# Binding a greasy surface ringed with charges on NECAP1

An exposed sheet that mixes hydrophobic and charged side chains poses an awkward chemical problem. A binder has to cover the nonpolar parts while giving a partner to any polar group it takes out of water. Such a site was the subject here, on adaptin ear-binding coat-associated protein 1 (NECAP1). All structures and binding effects below were computed, and none was measured in an experiment.

Target sequence: MATEGEYESVLCVKPDVNVYRIPPRASNRGVRAADWKLDAPDWTGRMRVTARGKVAYVKLEDKISGELFAQAPVEEYPGIAVETVSDSSRYFVLRIQDDGGRSAFIGIGFGDRGDSFDFNVALQDHFKYVDATYYFSSIKLIFELEADPTVPASRI

Starting 70-residue minibinder: PEIEEEIFKLLFLSSEEAFVYYLIQRMKFRRFLRKIKSNPRKLSSRETRKEIRFFRRTLSFLYRKFFRKQ

Backbone model:
């Protein structure tokens, strides 16, 4: 129920996303997009947000070839995989991971607040759906126990 | 000498910084090669050959730092 693990659905596609290298952190303060070279992104591509079971994937792809630049597995939102920045709603910190488990933080940004809004909503809606599915599974077990209290908990 | 100076700066990147920089440069190089493929006359240009040499040296250095000793 919580894992139709063979299906991957598309939650959001945005044709333009900018990628920024994050400067070395010198303080305990939150990351600020103002510290990035906002007018000179390090890379620009397409963003696809997908879901497979509970996990969402933020994929950054070449606009022409479709080749994957990087992706971020997201297990919760808000969370370390996708963090907001303190000084703007158009920018996020993304934790990318490769197949070997190596991870890194990059900045991403949208030129349009509508695109950043859609990105934020796509992630929020996915994890609200995941939470709702868990809630309904719990309710179903409660109804089964009320109908037959001898039902083993493992039967769900 | 500009290439050697740029590569020298790469020595001071952390492993995480080098990983991100490698990913960026790899994608930029692939886009650059697609542009040359669509206009092959540019391959004879001195500017184009300088860019190819820059990307090859940079990516080779970063690959050795990253992918050979993961």
């Amino acid at each position: 129920m919580a894992t139709e693990g063979e299906y991957e659905s598309v939650l959001c596609v945005k044709p333009d996303v900018n990628v920024y290298r994050i400067p070395p952190r010198a303080s305990n303060r939150g990351v600020r997009a103002a510290d990035w070279k906002l007018d000179a992104p390090d890379w620009t591509g397409r963003m696809r947000v997908t879901a497979r079971g509970k996990v969402a994937y933020v994929k950054l792809e070449d606009k022409i070839s479709g080749e994957l630049f990087a992706q971020a597995p997201v297990e919760e939102y808000p969370g370390i995989a996708v963090e907001t920045v303190s000084d703007s709603s158009r920018y996020f910190v993304l934790r990318i991971q490769d197949d070997g488990g190596r991870s890194a933080f990059i900045g991403i940004g949208f030129g349009d607040r509508g695109d950043s809004f859609d990105f934020n909503v796509a992630l929020q809606d996915h994890f609200k759906y995941v939470d709702a599915t868990y809630y309904f599974s719990s309710i179903k077990l409660i109804f089964e126990l009320e109908a037959d209290p001898t039902v083993p908990a493992s039967r769900i | 000498p500009e290439i050697e100076e740029e590569i020298f700066k790469l020595l001071f990147l952390s492993s995480e910084e080098a990983f991100v920089y490698y990913l960026i440069q790899r994608m930029k190089f692939r886009r650059f090669l697609r542009k040359i493929k669509s206009n092959p006359r540019k391959l004879s240009s001195r500017e184009t050959r300088k860019e190819i040499r820059f990307f090859r040296r940079t990516l080779s250095f970063l690959y050795r730092k990253f992918f050979r000793k993961q």

The starting design lay across the target mainly through its second helix. At one end, binder E16, F19 and V20 met the target stretch from R102 to I106. In the middle, binder L23, I24 and M27 gathered around target F69. At the other end, binder R31 and R34 formed salt bridges with target D62. Each candidate was made from, and compared with, the best design so far, called the template.

## 1. R41A

Binder R41 sat in helix 3 and had no lasting contact with the target. Cutting it back to alanine was predicted to be tolerated, with essentially no change, and the template was kept. A41 made no contact either, so the long cationic side chain was probably contributing little to binding.

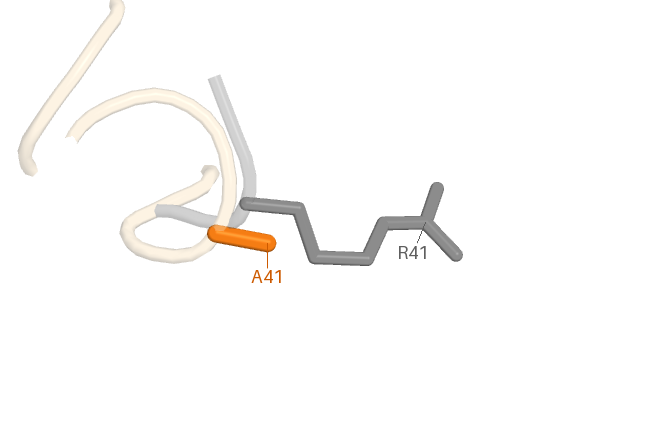
R41A, with no target residue near enough to draw; close-ups show the old side chain in gray, the new one in orange and target residues in blue. Throughout, dashed lines are the polar contacts of just the one model drawn; the text counts only contacts that most of the models share.

## 2. R34K

Binder R34, in helix 2, formed a salt bridge with target D62 and rested against target S65. Lysine in its place was predicted to weaken binding and was not adopted.

K34 only grazed S65, the salt bridge was gone, and binder R31 no longer lay against target W43. Positive charge alone was evidently not enough. Arginine reaches farther and offers several hydrogen-bond donors in one plane, which likely suited this carboxylate better.

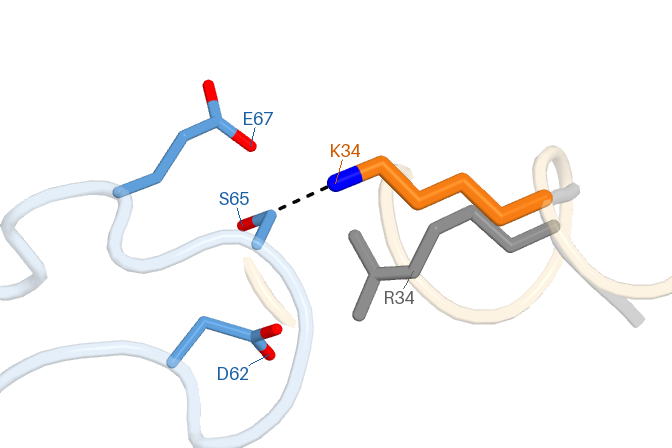
R34K beside target D62, S65 and E67.

## 3. L13E + E17F + R26Y + R31Q

Binder L13, in a loop, and E17 and R26, in helix 2, only brushed target R21, P24 and F69, respectively. Binder R31 did much more: it lay against target W43, hydrogen-bonded to the T44 backbone and paired with D62.

The candidate underperformed badly in silico and was dropped. No reliable bound structure emerged. Losing R31 was the obvious suspect, since glutamine is shorter and cannot form a salt bridge, but the other mutations could have contributed.

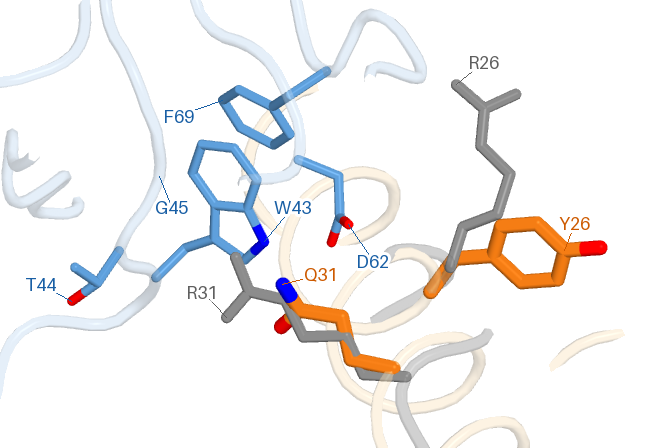
R31Q and R26Y, laid onto the earlier design's pose, near target W43, T44, D62 and F69.

## 4. E16M + I24D + K28E + R31N

All four positions lay in helix 2. Binder E16 contacted target A104 and hydrogen-bonded to the F105 backbone, I24 nestled against target R21, D42 and F69, and K28 hydrogen-bonded to the target D42 backbone. Binder R31 engaged target W43, T44 and D62.

This set was predicted to be severely damaging, so the template stayed. The model could not place the binder with confidence. Two new carboxylates near target D42 may have been repelled while the R31 salt bridge was being removed, though the blame could not be apportioned.

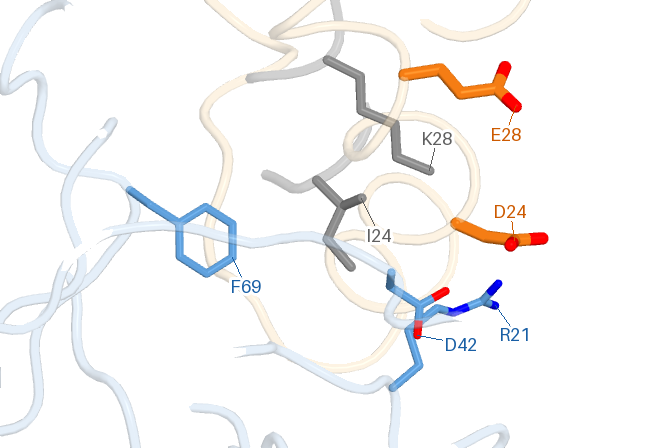
I24D and K28E, laid onto the earlier design's pose, with target R21, D42 and F69.

## 5. R26Q

Binder R26 made only glancing contact with target F69. With glutamine there, predicted binding was about the same, and the mutation was not carried forward. Q26 had no steady partner, and binder R31 lost its contact with target W43. Position 26 therefore looked peripheral, and that W43 contact could apparently lapse at little cost.

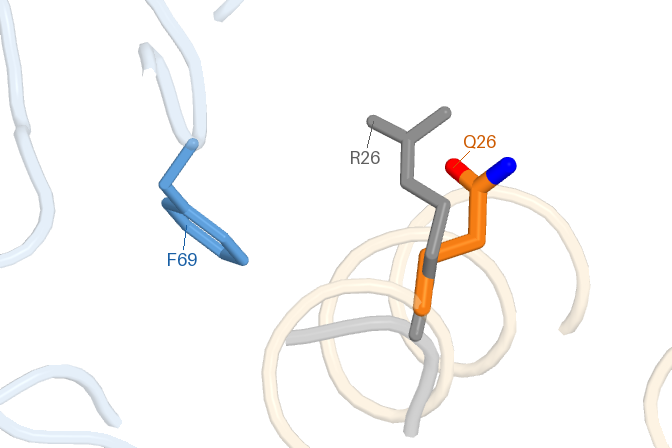
R26Q next to target F69.

## 6. Q25R

Binder Q25 belonged to helix 2 but had no regular contact with the target. Arginine here was predicted to strengthen binding, and the candidate became the template.

R25 found no steady partner either, so the contacts did not explain the gain. Longer-range attraction to the target's acidic residues or a steadier helix were possibilities only.

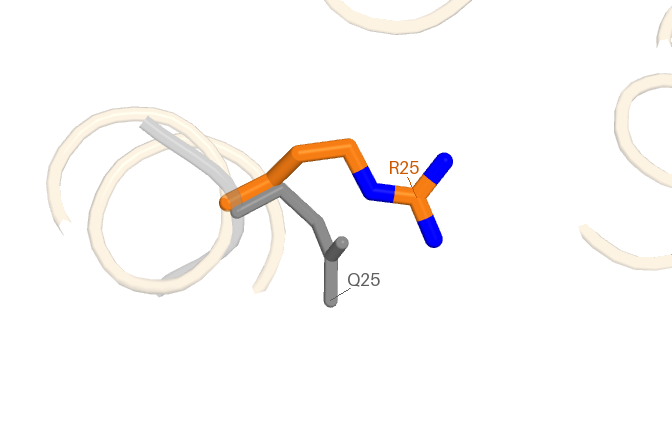
Q25R, with no target residue close enough to be shown.

## 7. K28H

Binder K28 donated a hydrogen bond to the backbone of target D42. The histidine variant underperformed in silico and was set aside.

H28 made a hydrogen bond to the same backbone, so the contacts offered no clear explanation. Histidine is mostly uncharged at neutral pH, and some attraction to the acidic surroundings may have been lost in this template.

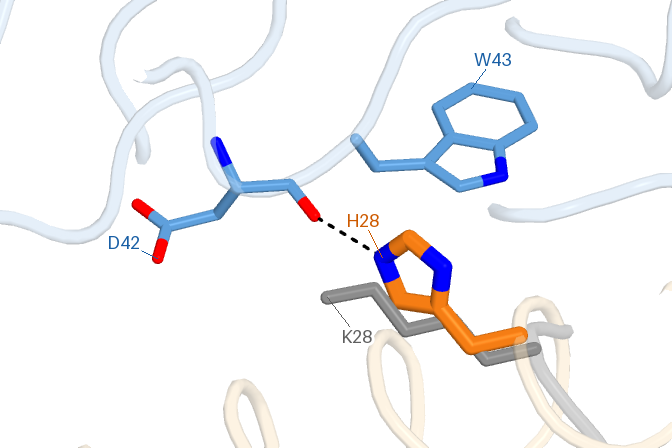
K28H beside target D42 and W43.

## 8. I24F

Binder I24 fitted among target R21, D42 and F69, in the middle of the interface. Phenylalanine was predicted to destabilize the complex sharply, and isoleucine was retained.

No trustworthy pose was found. Because both residues are hydrophobic, shape was the likely problem: a rigid ring in a space suited to a compact branched side chain could hold the whole helix off the surface.

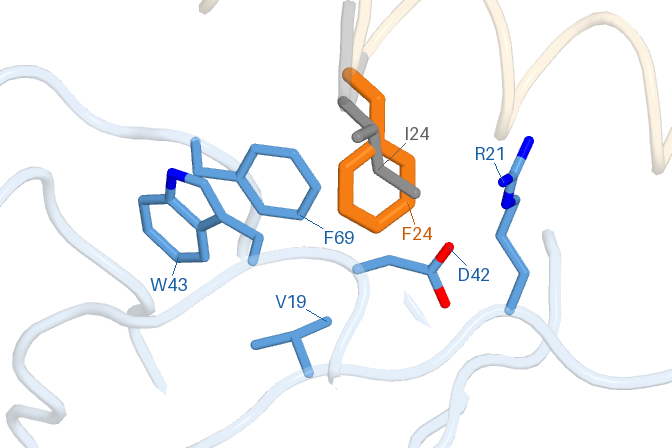
I24F among target V19, R21, D42, W43 and F69.

## 9. F19M

In the template, binder F19 of helix 2 lay against target D98, R102 and A104. Methionine was predicted to weaken binding, leaving the template unchanged.

M19 still reached D98 and R102 and also touched target I96 and S103, but it lost A104. Binder F67 came to rest on target R102. New contacts thus did not guarantee a better result. A flat ring probably covered this patch better than a flexible chain, and it can also interact favorably with an arginine.

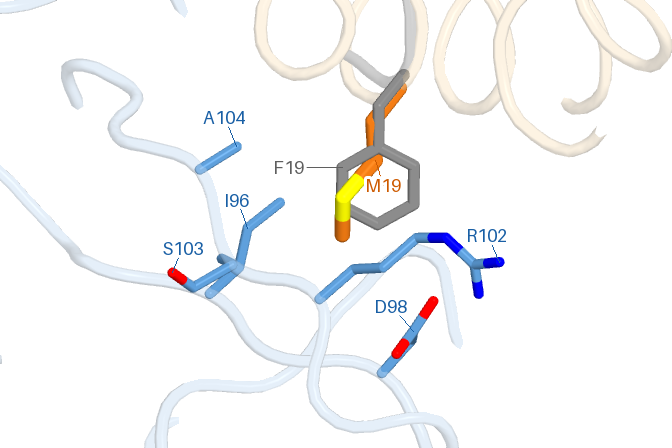
F19M against target I96, D98, R102, S103 and A104.

## 10. F19E

The same binder ring, with its contacts to target D98, R102 and A104, was next replaced by glutamate. The mutation was predicted to be highly damaging and was discarded.

The binder had no dependable pose. Although target R102 offered a possible salt bridge, glutamate gave up the hydrophobic cover and would have put a negative charge near target D98. That fitted the milder loss with methionine, which at least stayed nonpolar.

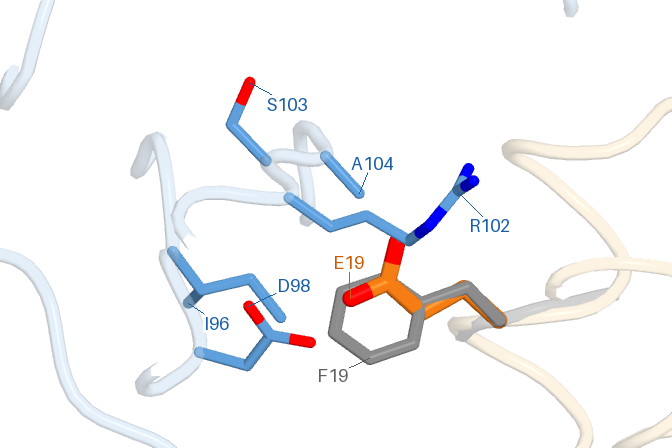
F19E, laid onto the earlier design's pose, with target I96, D98, R102, S103 and A104.

## 11. K28E + R34E

Binder K28 hydrogen-bonded to the target D42 backbone, while binder R34 paired with target D62 and both touched and hydrogen-bonded to S65. Reversing the two charges was predicted to destabilize the complex, and neither mutation was kept.

E28 only skimmed D42, and E34 had no lasting contact. Carboxylates cannot replace these hydrogen-bond donors and were probably repelled by the target's acids, though their separate costs were unknown.

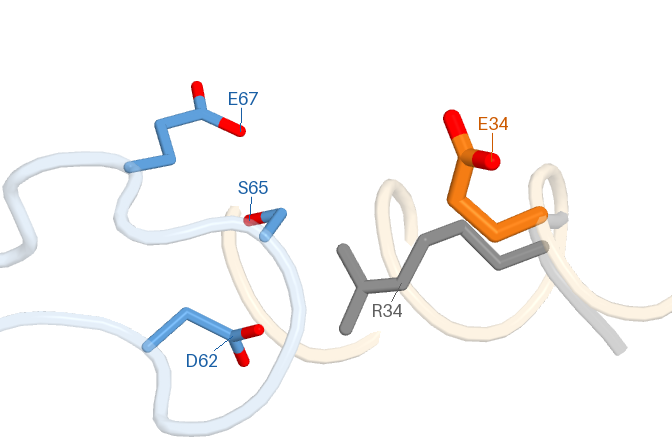
R34E near target D62, S65 and E67.

## 12. E16D + L23K + R34S + F66A

Binder E16 contacted target A104 and the F105 backbone, L23 lay on target F69, and R34 engaged target D62 and S65. Binder F66, in helix 4, leaned on target R102. The combination underperformed by a wide margin in silico and was rejected.

It nevertheless showed new contacts. Binder D16 formed a salt bridge with target R102, and K23 lay along target F69 and A70 while hydrogen-bonding to the F69 backbone. The backbones of binder A66 and S15 bonded to target R102, binder F19 reached target I96, and binder R26 paired with target E67. S34 had no steady partner. Losing the original contacts at positions 16 and 34, or putting a charge on F69, may have outweighed all of this.

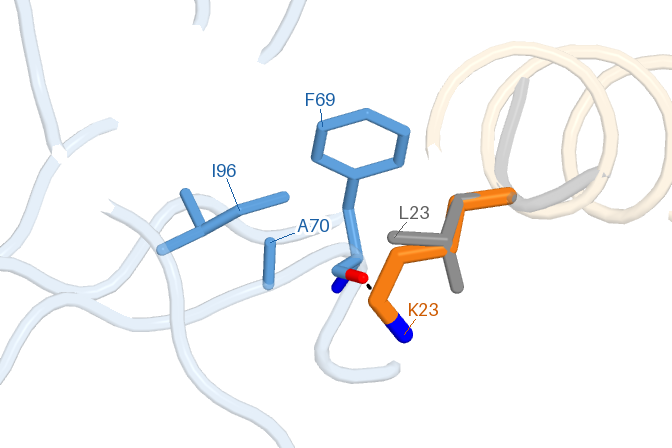
L23K with target F69, A70 and I96.

## 13. E16R + V20F

Binder E16 sat against target A104 and the F105 backbone, and binder V20 touched target I106. Together, these mutations were predicted to weaken binding greatly, so the template stood.

The bound position became uncertain. Arginine could not accept a backbone hydrogen bond as glutamate could, and phenylalanine may have been too bulky beside I106. Either might have been responsible.

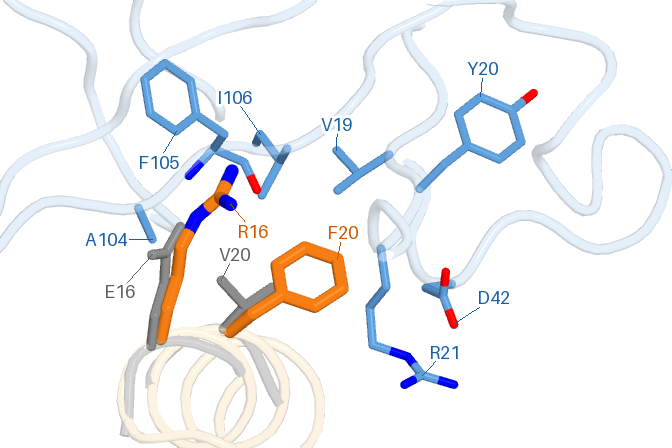
E16R and V20F, laid onto the earlier design's pose, near target R21, D42, A104, F105 and I106.

## 14. M27S + F66A

Binder M27, in helix 2, stretched across target W43, D62, E67 and F69, and binder F66 rested on target R102. Shrinking both was predicted to be advantageous, and this candidate took over as the template.

S27 hydrogen-bonded to target W43 and still touched F69. The backbones of binder A66 and S15 bonded to target R102, and binder F19 reached target I96. Binder R34 traded target S65 for I64, while binder K28 lost its bond to the target D42 backbone. Smaller side chains may have let the binder settle differently, with serine satisfying the tryptophan's ring NH. Neither mutation was tested alone, so the credit belonged to the pair.

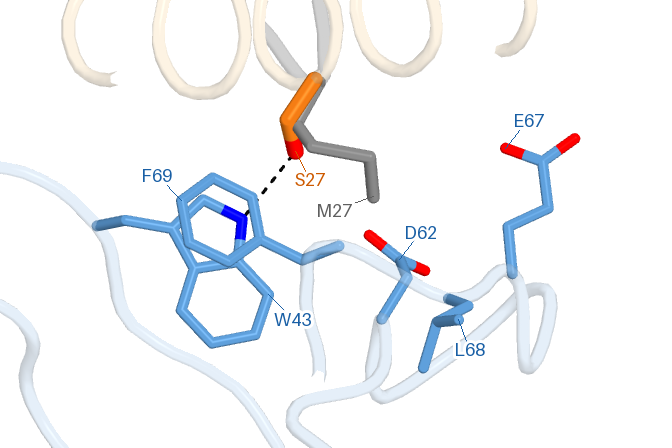
M27S among target W43, D62, E67, L68 and F69.

## 15. K28H + K35R

In this template, binder K28 only brushed target D42, and K35, also in helix 2, had no steady contact. The pair was predicted to be tolerated without a real gain and was not taken up.

H28 hydrogen-bonded to the D42 backbone, while R35 remained unpartnered. Histidine had been costly in candidate 7, but here it replaced a lysine that was already doing less. That difference, or compensation by R35, might explain the neutral result.

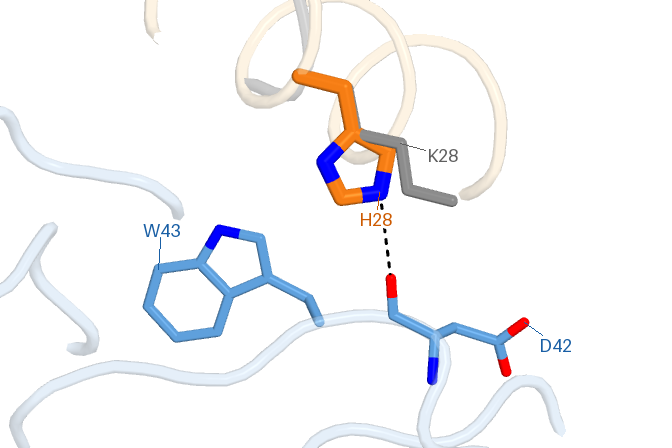
K28H, in the later template, beside target D42 and W43.

## 16. L11E + Y21L + L43G + F67N

Binder L11 in helix 1 and L43 in helix 3 had no steady target contacts. Binder Y21 in helix 2 lay against target R21, and binder F67 in helix 4 against target R102. This candidate outperformed the template in silico and replaced it.

N67 hydrogen-bonded to target R102, while binder S15 lost its hydrogen bonds to that residue. L21 only grazed target R21, and E11 and G43 stayed out of contact. An amide oxygen is a reasonable partner for an exposed arginine, but the gain could not be assigned to any one mutation.

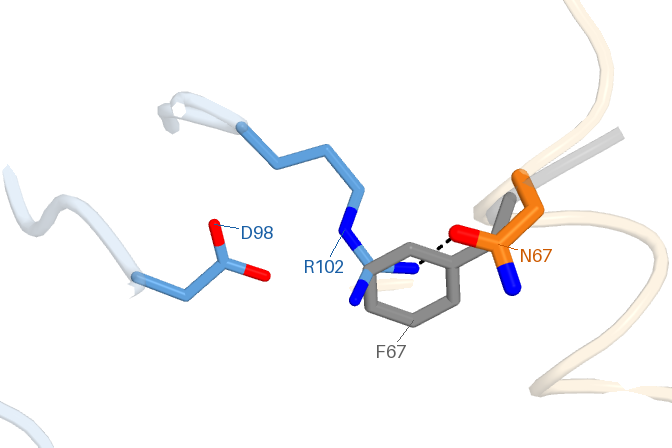
F67N near target D98 and R102.

## The resulting design and what the target wants

Candidate 16 was the best overall, carrying L11E + Y21L + Q25R + M27S + L43G + F66A + F67N. It far outperformed the starting design in silico, and its interface was modelled with confidence.

Final sequence: PEIEEEIFKLEFLSSEEAFVLYLIRRSKFRRFLRKIKSNPRKGSSRETRKEIRFFRRTLSFLYRKANRKQ

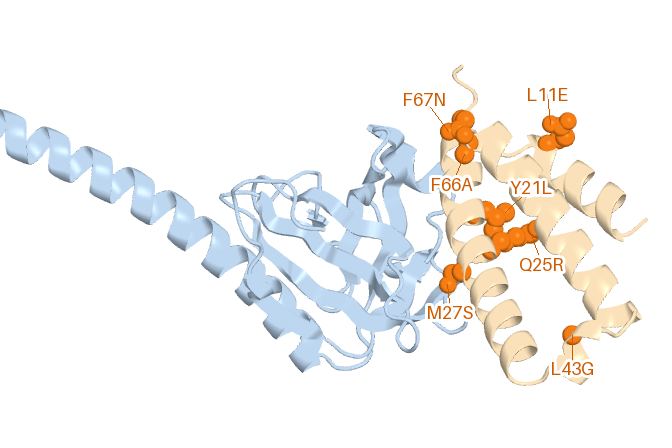
The whole final complex, with the target in pale blue, the binder in pale orange and side chains that differ from the start as orange spheres.

The predictions favored a helix with a closely fitted hydrophobic face. The clearest preferences were for an aromatic ring at binder position 19, over target I96, D98 and R102 to A104, and a compact branched residue at 24, against target R21, D42 and F69. Binder V20 on target I106 and L23 on target F69 completed that face, although neither was changed alone.

Polar contacts held the ends. The predictions favored arginine at binder position 34 for target D62, where even lysine fell short. Binder R31, at target W43, T44 and D62, and binder E16, at the target F105 backbone, also looked worth keeping, on the weaker evidence of combined mutations. Serine at binder position 27 for target W43, and alanine at 66 and asparagine at 67 for target R102, were favored only as parts of sets. Arginine at 25 helped in silico without an evident contact.

The predictions argued against extra bulk at binder position 24, losing the ring at 19, and placing carboxylates opposite target D42, D62 or D98.